# Shaping a nanobody against lysine-specific demethylase 6A

This helical site on lysine-specific demethylase 6A from Polyphaga mixes nonpolar side chains with positively charged arginines and lysine. A binder has to cover the greasy surface while leaving those charges access to water or to a polar partner.

All structures and outcomes here are computational predictions rather than measured results.

Target sequence, possibly a single domain of the protein: MSKTTSRAEDTDDISMTAQELHVLSELDSRQYGFLLLNLPENSKKKALVQKAVKYLQMMVVQARRQQKVQNENEPNNCQMKNISIDPKTWVKLGHFHLLLEDYRKALSAYQMFYKTQAENHWQDTTFLYGLGLVYFHFNAFQW

Starting nanobody: EVQLVESGGGVVQPGGSLRLSCVASRIPYTTDIMAWYRQTPGNQRDWLATIISSGNIDYADSVKGRFTVSRDNAKNTVYLQMNSLRPEDTALYYCRDLLYDYWGQGTLVTVSS

This is the structural model for those sequences.
């Protein structure tokens, strides 16, 4: 589009192949401790997980911006702020941050899932396991 | 949890400038995706701008060219520089962690002759 200025490289152009999406679909809290993303042999997969985090975060940002504008122009639509964000986004962010060993961000994402899933969040076993791993980390290592 | 505190609000003449600050505390490290909003009485909070830790910034059309967002990652602080202020810019200004949905308490800006 515009040719007037250069932009920062952390852009909206994040895309993923079908193979990349398949690899990511297999990753959750259960790989924690087995898939060691910070080892040099896993650098490619680590980069993929980091790319997925950026992608999911961008989707959240877009949804929050669009929801504000839409609610202003639609008087018959009383929408909660989170209604346009797929709750699976938060649990995936939690899992990816956990696998990257970013425990504070993992906790924040899992807590967001907890808040958006009323009484049903306790039915997601990988969420419960991941949350437990994060709490274990903070209890064992002091924050 | 993260606690966000806005400051720098006040009374200013039309055409004037103000700089707002938003400091994140309690959870120290990163406020990866931060935004500024404003709210007038009886209305919803309006999005103004978003800044991410890499420096990418996006602005609402209503403030583009007049408002500038910046960040100091070392201080865990985001700034809103407001220039060419107009009476319609009078509002309570909030910062928000867009990703984890934390809000500050707000700082009042009044543009009045």
């Amino acid at each position: 589009m515009s040719k007037t200025t250069s932009r920062a490289e952390d852009t909206d152009d994040i895309s993923m192949t079908a193979q990349e999406l398949h690899v990511l679909s297999e990753l959750d809290s259960r790989q924690y401790g087995f898939l060691l993303l910070n080892l040099p042999e896993n650098s490619k997969k680590k980069a993929l997980v980091q790319k997925a985090v950026k992608y999911l975060q961008m989707m959240v940002v877009q949804a929050r911006r669009q929801q504000k504008v839409q609610n202003e122009n639609e008087p018959n639509n009383c929408q909660m702020k989170n209604i346009s964000i797929d709750p699976k986004t938060w649990v995936k962010l939690g899992h990816f941050h956990l696998l990257l060993e970013d425990y504070r961000k993992a906790l924040s994402a899992y807590q967001m899932f907890y808040k958006t899933q009323a009484e049903n969040h306790w039915q997601d076993t990988t969420f419960l396991y991941g949350l437990g791993l994060v709490y274990f980390h903070f209890n064992a290592f002091q924050w | 949890e993260v606690q966000l505190v806005e400051s720098g609000g006040g009374v200013v003449q039309p055409g004037g400038s103000l700089r707002l600050s938003c400091v994140a505390s309690r959870i120290p490290y990163t406020t990866d995706i931060m935004a500024w909003y404003r709210q007038t009485p009886g209305n919803q909070r309006d999005w103004l701008a978003t800044i991410i830790s890499s420096g990418n910034i996006d602005y609402a059309d209503s403030v583009k060219g007049r408002f500038t967002v910046s960040r100091d990652n070392a201080k865990n602080t985001v700034y809103l520089q407001m220039n060419s202020l107009r009476p319609e810019d009078t509002a309570l200004y909030y910062c928000r962690d867009l990703l984890y949905d934390y809000w500050g308490q707000g700082t009042l800006v009044t543009v009045s002759s």

Residues are numbered sequentially along each chain, without an antibody numbering scheme. In the starting model, the binder's third binding loop, CDR3, places L98, L99 and Y100 against a target surface that includes V60, V61, R64 and W90. The binder's D32, D58 and D101 form salt bridges with the target's K105, R65 and R64, respectively. Each variant changes the binder and is compared with its parent, the best design up to that point.

1. D101K reverses a charge in CDR3 and is strongly disfavored by the calculation. In the parent, the aspartate rests against target R64 and forms a salt bridge with it. Lysine would bring a positive charge to an arginine that already has the binder's R96 nearby, so repulsion is a plausible cause. The variant cannot be placed reliably on the target, and the starting design remains the parent.

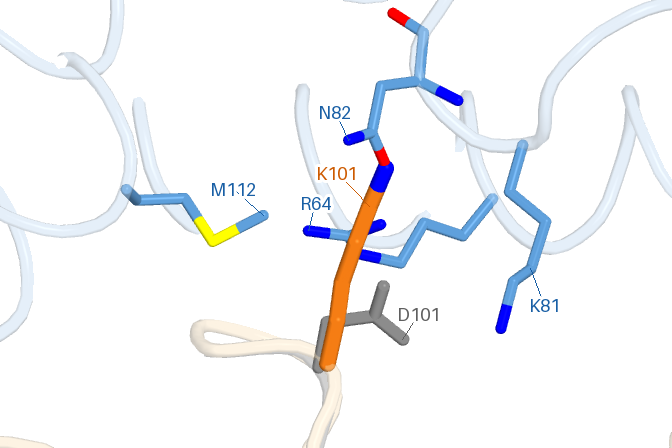
D101K is laid onto the parent's pose, with the old side chain in gray, the new one in orange, and target R64, K81, N82 and M112 in blue. Throughout, dashed lines are the polar contacts of just the one model drawn; the description keeps to bonds found in a majority of the models.

2. L99I, also in CDR3, gives a predicted gain. Isoleucine keeps the contacts with target Q57 and V60 and the backbone hydrogen bond to R64, though it leaves W90 in this model. The binder shifts so that its I27 meets target R104, while its Y100 and Y102 form hydrogen bonds to target H97 and S108, respectively. Branching closer to the backbone may seat the loop in a way that allows these contacts, which appear to outweigh the loss of the salt bridge from binder D101 to target R64. L99I is carried forward.

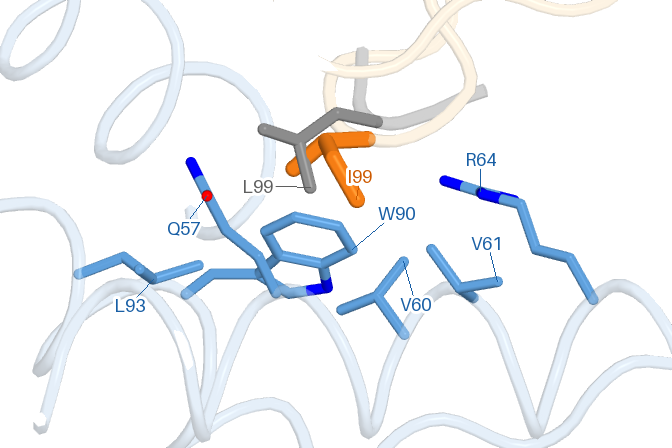
L99I is shown among target Q57, V60, V61, R64, W90 and L93.

3. Y100L replaces an aromatic CDR3 side chain with an aliphatic one, at a large predicted loss. The parent's tyrosine lies against target W90, S108 and A109 and forms a hydrogen bond to H97. Leucine has neither the broad ring nor the hydroxyl, and no dependable binding arrangement emerges. The spot probably suits a ring with a polar tip, although this change cannot separate the two features. Tyrosine stays.

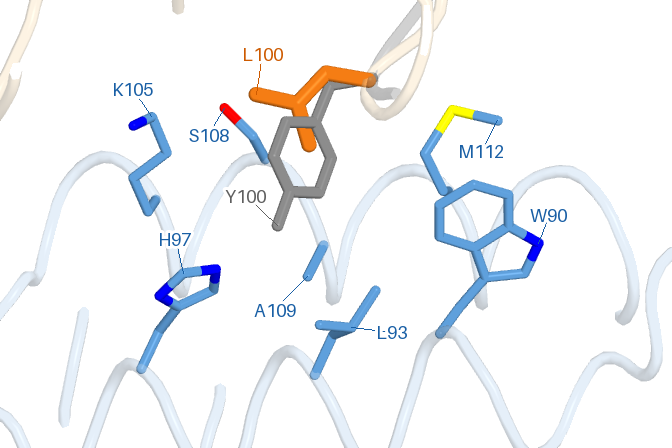
Y100L is overlaid on the parent's pose near target W90, H97, K105, S108 and A109.

4. Y29D puts an acid into CDR1, and the calculation strongly disfavors it. Tyrosine leans on target R104 and K105, whereas aspartate only grazes K105. As the binder moves, its P28 reaches target R104, but its Y102 loses both packing and a hydrogen bond at target S108. Arginine and lysine have long hydrocarbon stems, and covering them may be worth more here than supplying an opposite charge. The parent is kept.

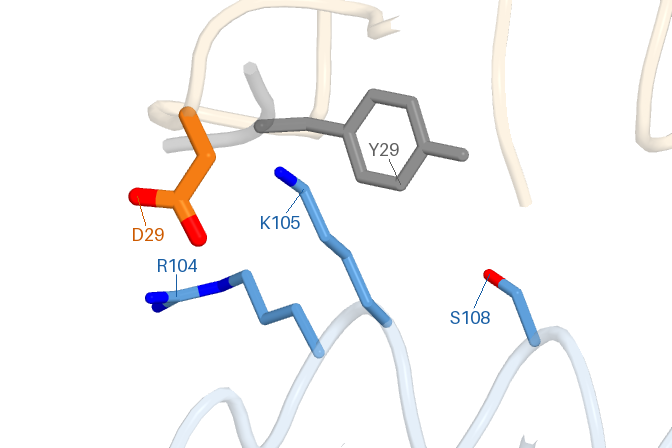
Y29D appears beside target R104, K105 and S108.

5. N56M in CDR2 and I99L in CDR3 together give a predicted loss. Methionine contacts target E9, where asparagine only brushed D10. With leucine back at position 99, its contact with target W90 returns, as does the salt bridge from binder D101 to target R64, while the contacts that binder I27, Y100 and Y102 gained in variant 2 disappear. This reversal suggests that I99L contributes to the loss, but the effect of N56M is not isolated. Neither change is kept.

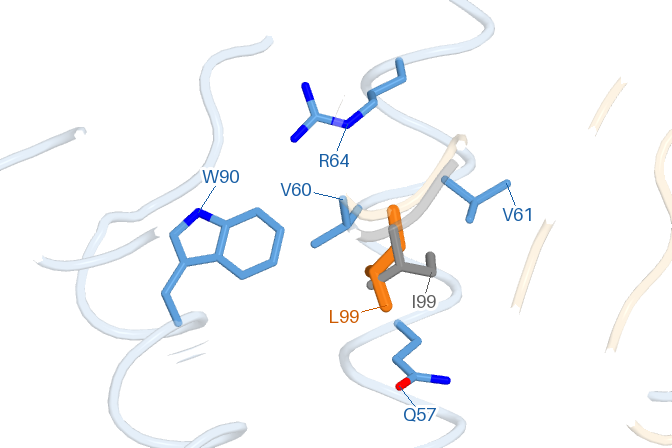
I99L is shown with target Q57, V60, V61, R64 and W90.

6. The neighboring CDR2 changes I57L and D58E are favored by the calculation. Position 57 has no lasting contact with the target before or after, and glutamate preserves the salt bridge to target R65. In the shifted complex, binder I52 meets target M58, and binder D32 loses its salt bridge to target K105. The longer acid may let the loop move while staying paired, but the credit belongs to the two changes jointly. Both enter the parent.

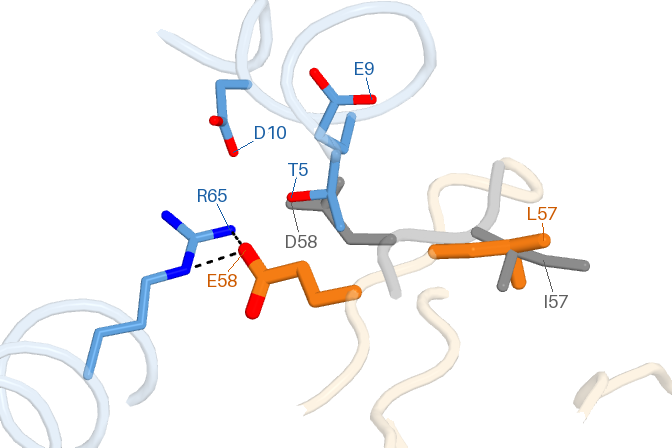
D58E and I57L are drawn with target T5, E9, D10 and R65.

7. I99S makes a CDR3 side chain small and polar, and the result is a large predicted loss. In the current parent, isoleucine touches target Q57, V60 and W90. With serine, the calculation finds no trustworthy placement for the binder. Since leucine and isoleucine both support a defined complex, this position seems to need nonpolar bulk, with shape as a finer adjustment. Isoleucine is retained.

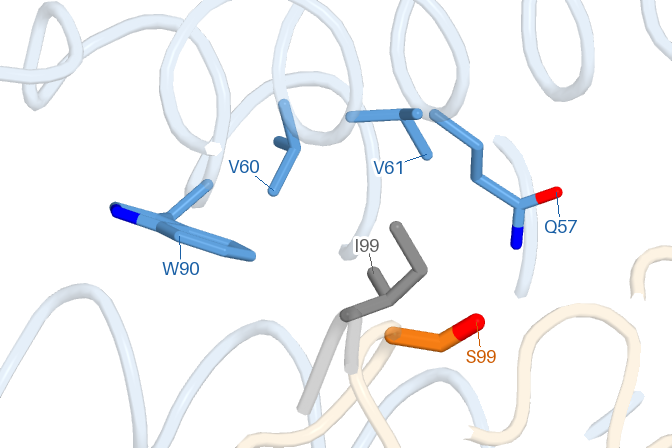
I99S is laid onto the parent's pose beside target Q57, V60, V61 and W90.

8. S53D adds a negative charge to CDR2 and brings a predicted gain. Neither serine nor aspartate holds a steady contact with the target, so the contacts do not explain the result, although the binder does shift. Longer-range attraction to the basic site or an altered loop shape is possible. This variant becomes the parent.

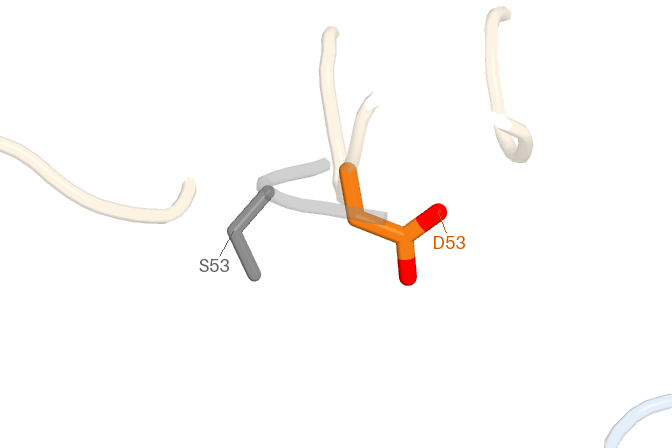
S53D is shown with no target residue close enough to be drawn.

9. D101S removes a charge from CDR3 and is heavily disfavored by the calculation. In this parent the aspartate rests on target M112, without its original salt bridge, yet the serine variant has no reliable modelled position. Taken with D101K, this suggests that the acid is useful even without a direct pairing, perhaps because it offsets the positive charge of target R64 and binder R96. Aspartate stays.

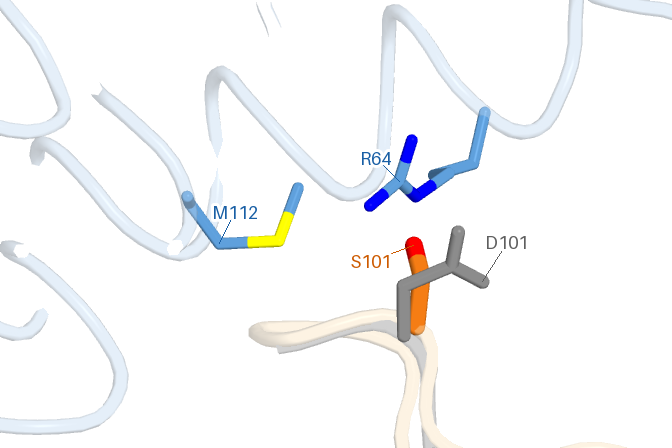
D101S is superimposed on the parent's pose near target R64 and M112.

10. R96K exchanges one positive CDR3 residue for another, with a predicted loss. Lysine still sits near target R64, so the like charges remain close. Binder D101 regains its salt bridge to that arginine, but binder L98 stops packing against it. As in variant 5, restoring this bridge apparently fails to make up for what is lost elsewhere, and the parent stands.

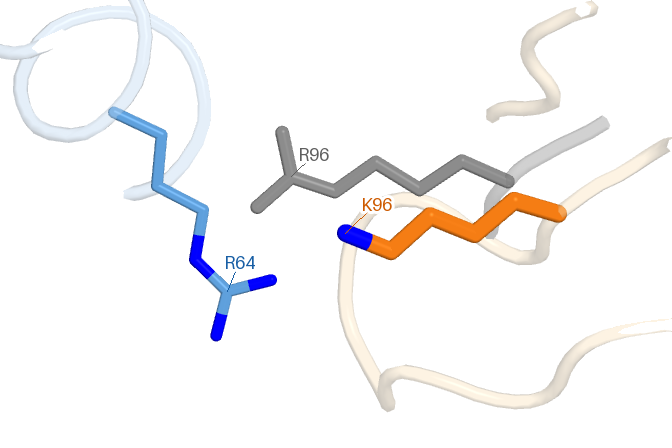
R96K is shown next to target R64.

11. Y102K, at the end of CDR3, produces a large predicted loss. Tyrosine both touches target S108 and forms a hydrogen bond to it, while lysine finds no steady partner. The binder settles differently, with its W47 and I52 gaining contacts on target R65 and V61. However, its Y29 and T30 let go of target K105, and its L98 leaves target V61. The tyrosine probably helps orient the whole interface, and it is kept.

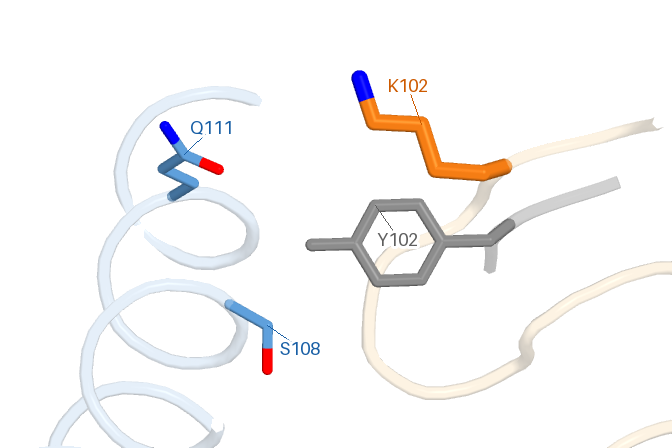
Y102K appears with target S108 and Q111.

12. Y29N and I33M, both in CDR1, are strongly disfavored by the calculation. Asparagine gives up tyrosine's packing on target K105 and only skims R104, while methionine keeps target Q57 but trades V61 for V60. Binder D32, W47 and T50 gain contacts, but binder T30, L98 and I99 lose theirs with target K105, V61 and Q57, respectively. Either change could drive the rearrangement, and neither is carried forward.

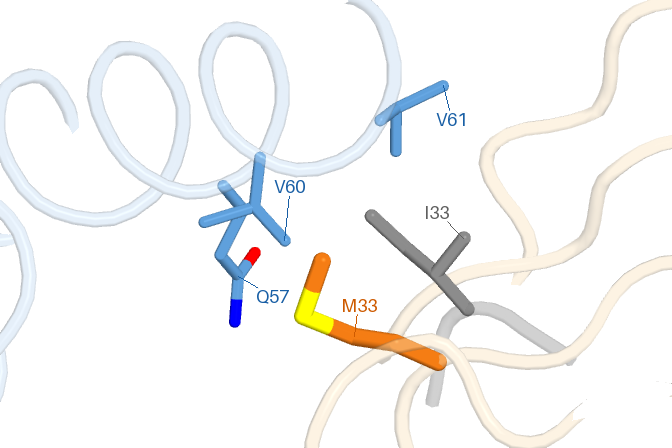
I33M is drawn against target Q57, V60 and V61.

13. I33R introduces a positive charge into CDR1 and leads to a large predicted loss. Isoleucine fits against target Q57 and V61, which arginine hardly contacts. Binder D32 picks up contacts, including a salt bridge to target K105, but binder I52, E58 and L98 lose their interactions with target M58, R65 and V61. A long, charged side chain seems poorly suited to a partly nonpolar patch on a helix that already carries arginines. The parent is unchanged.

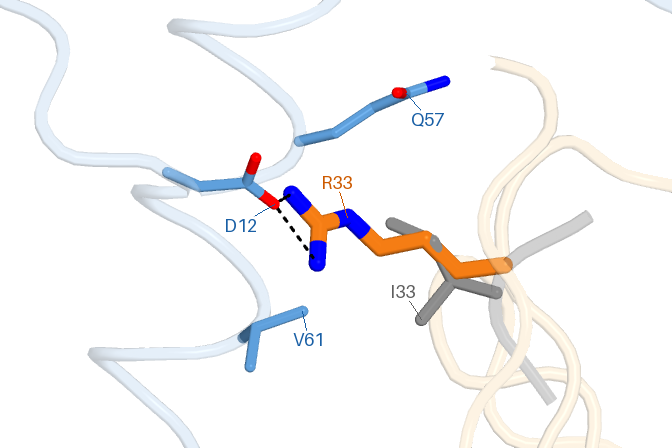
I33R is shown near target D12, Q57 and V61.

14. Y29F removes a hydroxyl from CDR1, and the predicted loss is large. The ring leaves target K105 and makes only glancing contact with R104 and S108. Binder D32 and D101 gain contacts, but binder I27 comes off target R104, and binder T30 and Y100 lose their interactions with target K105. An aromatic ring alone appears insufficient. The hydroxyl may help position it, though the parent's contacts show no hydrogen bond that would explain this. Tyrosine remains.

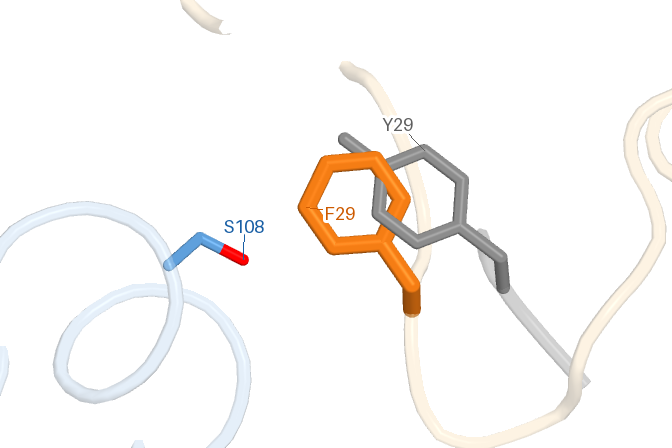
Y29F is shown near target S108, with the parent laid onto the variant's pose.

15. Y29D, now made in a parent with the altered CDR2, is again strongly disfavored by the calculation. Aspartate scarcely reaches target K105, and the neighboring binder T30 loses its backbone hydrogen bond to that lysine. The same result in two backgrounds supports the inference that a short acid cannot replace tyrosine's packing here. The change is dropped.

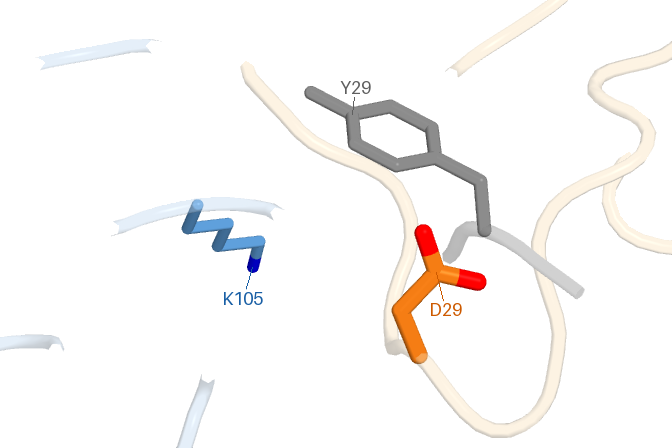
Y29D is shown beside target K105, with the parent laid onto the variant's pose.

The best design overall is variant 8, which carries S53D, I57L, D58E and L99I. It shows a large predicted gain over the starting nanobody, and its interface is modelled with confidence.

Final sequence: EVQLVESGGGVVQPGGSLRLSCVASRIPYTTDIMAWYRQTPGNQRDWLATIIDSGNLEYADSVKGRFTVSRDNAKNTVYLQMNSLRPEDTALYYCRDLIYDYWGQGTLVTVSS

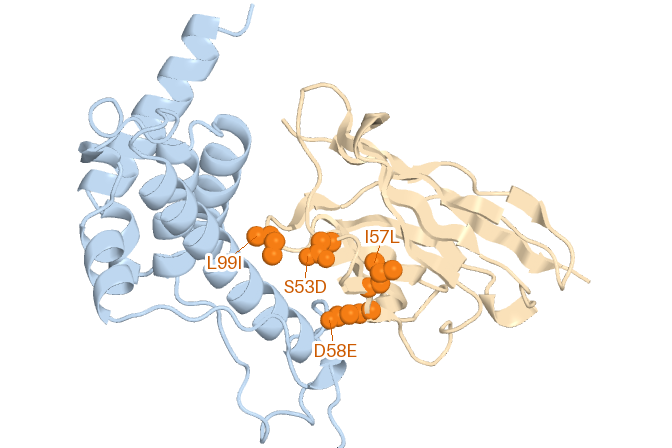
The whole final complex has the target in pale blue, the binder in pale orange, and the side chains that differ from the start as orange spheres.

Against this target, the predictions favor a CDR3 that combines nonpolar packing with hydrogen bonds. Binder L98 and I99 cover target V60, V61 and W90 while their backbone engages target R64, and isoleucine is preferred to leucine at 99. Tyrosines at binder positions 100 and 102 add packing and hydrogen bonds to target H97 and S108. The calculation also prefers to keep the binder's D101 and R96.

In CDR1, the predictions favor tyrosine at 29, against target K105, and a compact nonpolar residue at 33, against target Q57 and V61. In CDR2, they favor glutamate at 58, paired with target R65 and tested only alongside leucine at 57, plus aspartate at 53, which has no steady target contact.

The changes to avoid, by these predictions, are replacing the three interface tyrosines, putting serine at binder position 99 or 101, and adding positive charge at 33, 101 or 102. Although the site is basic, an extra acid or salt bridge is not favored when it costs the binder its packing and hydrogen bonds.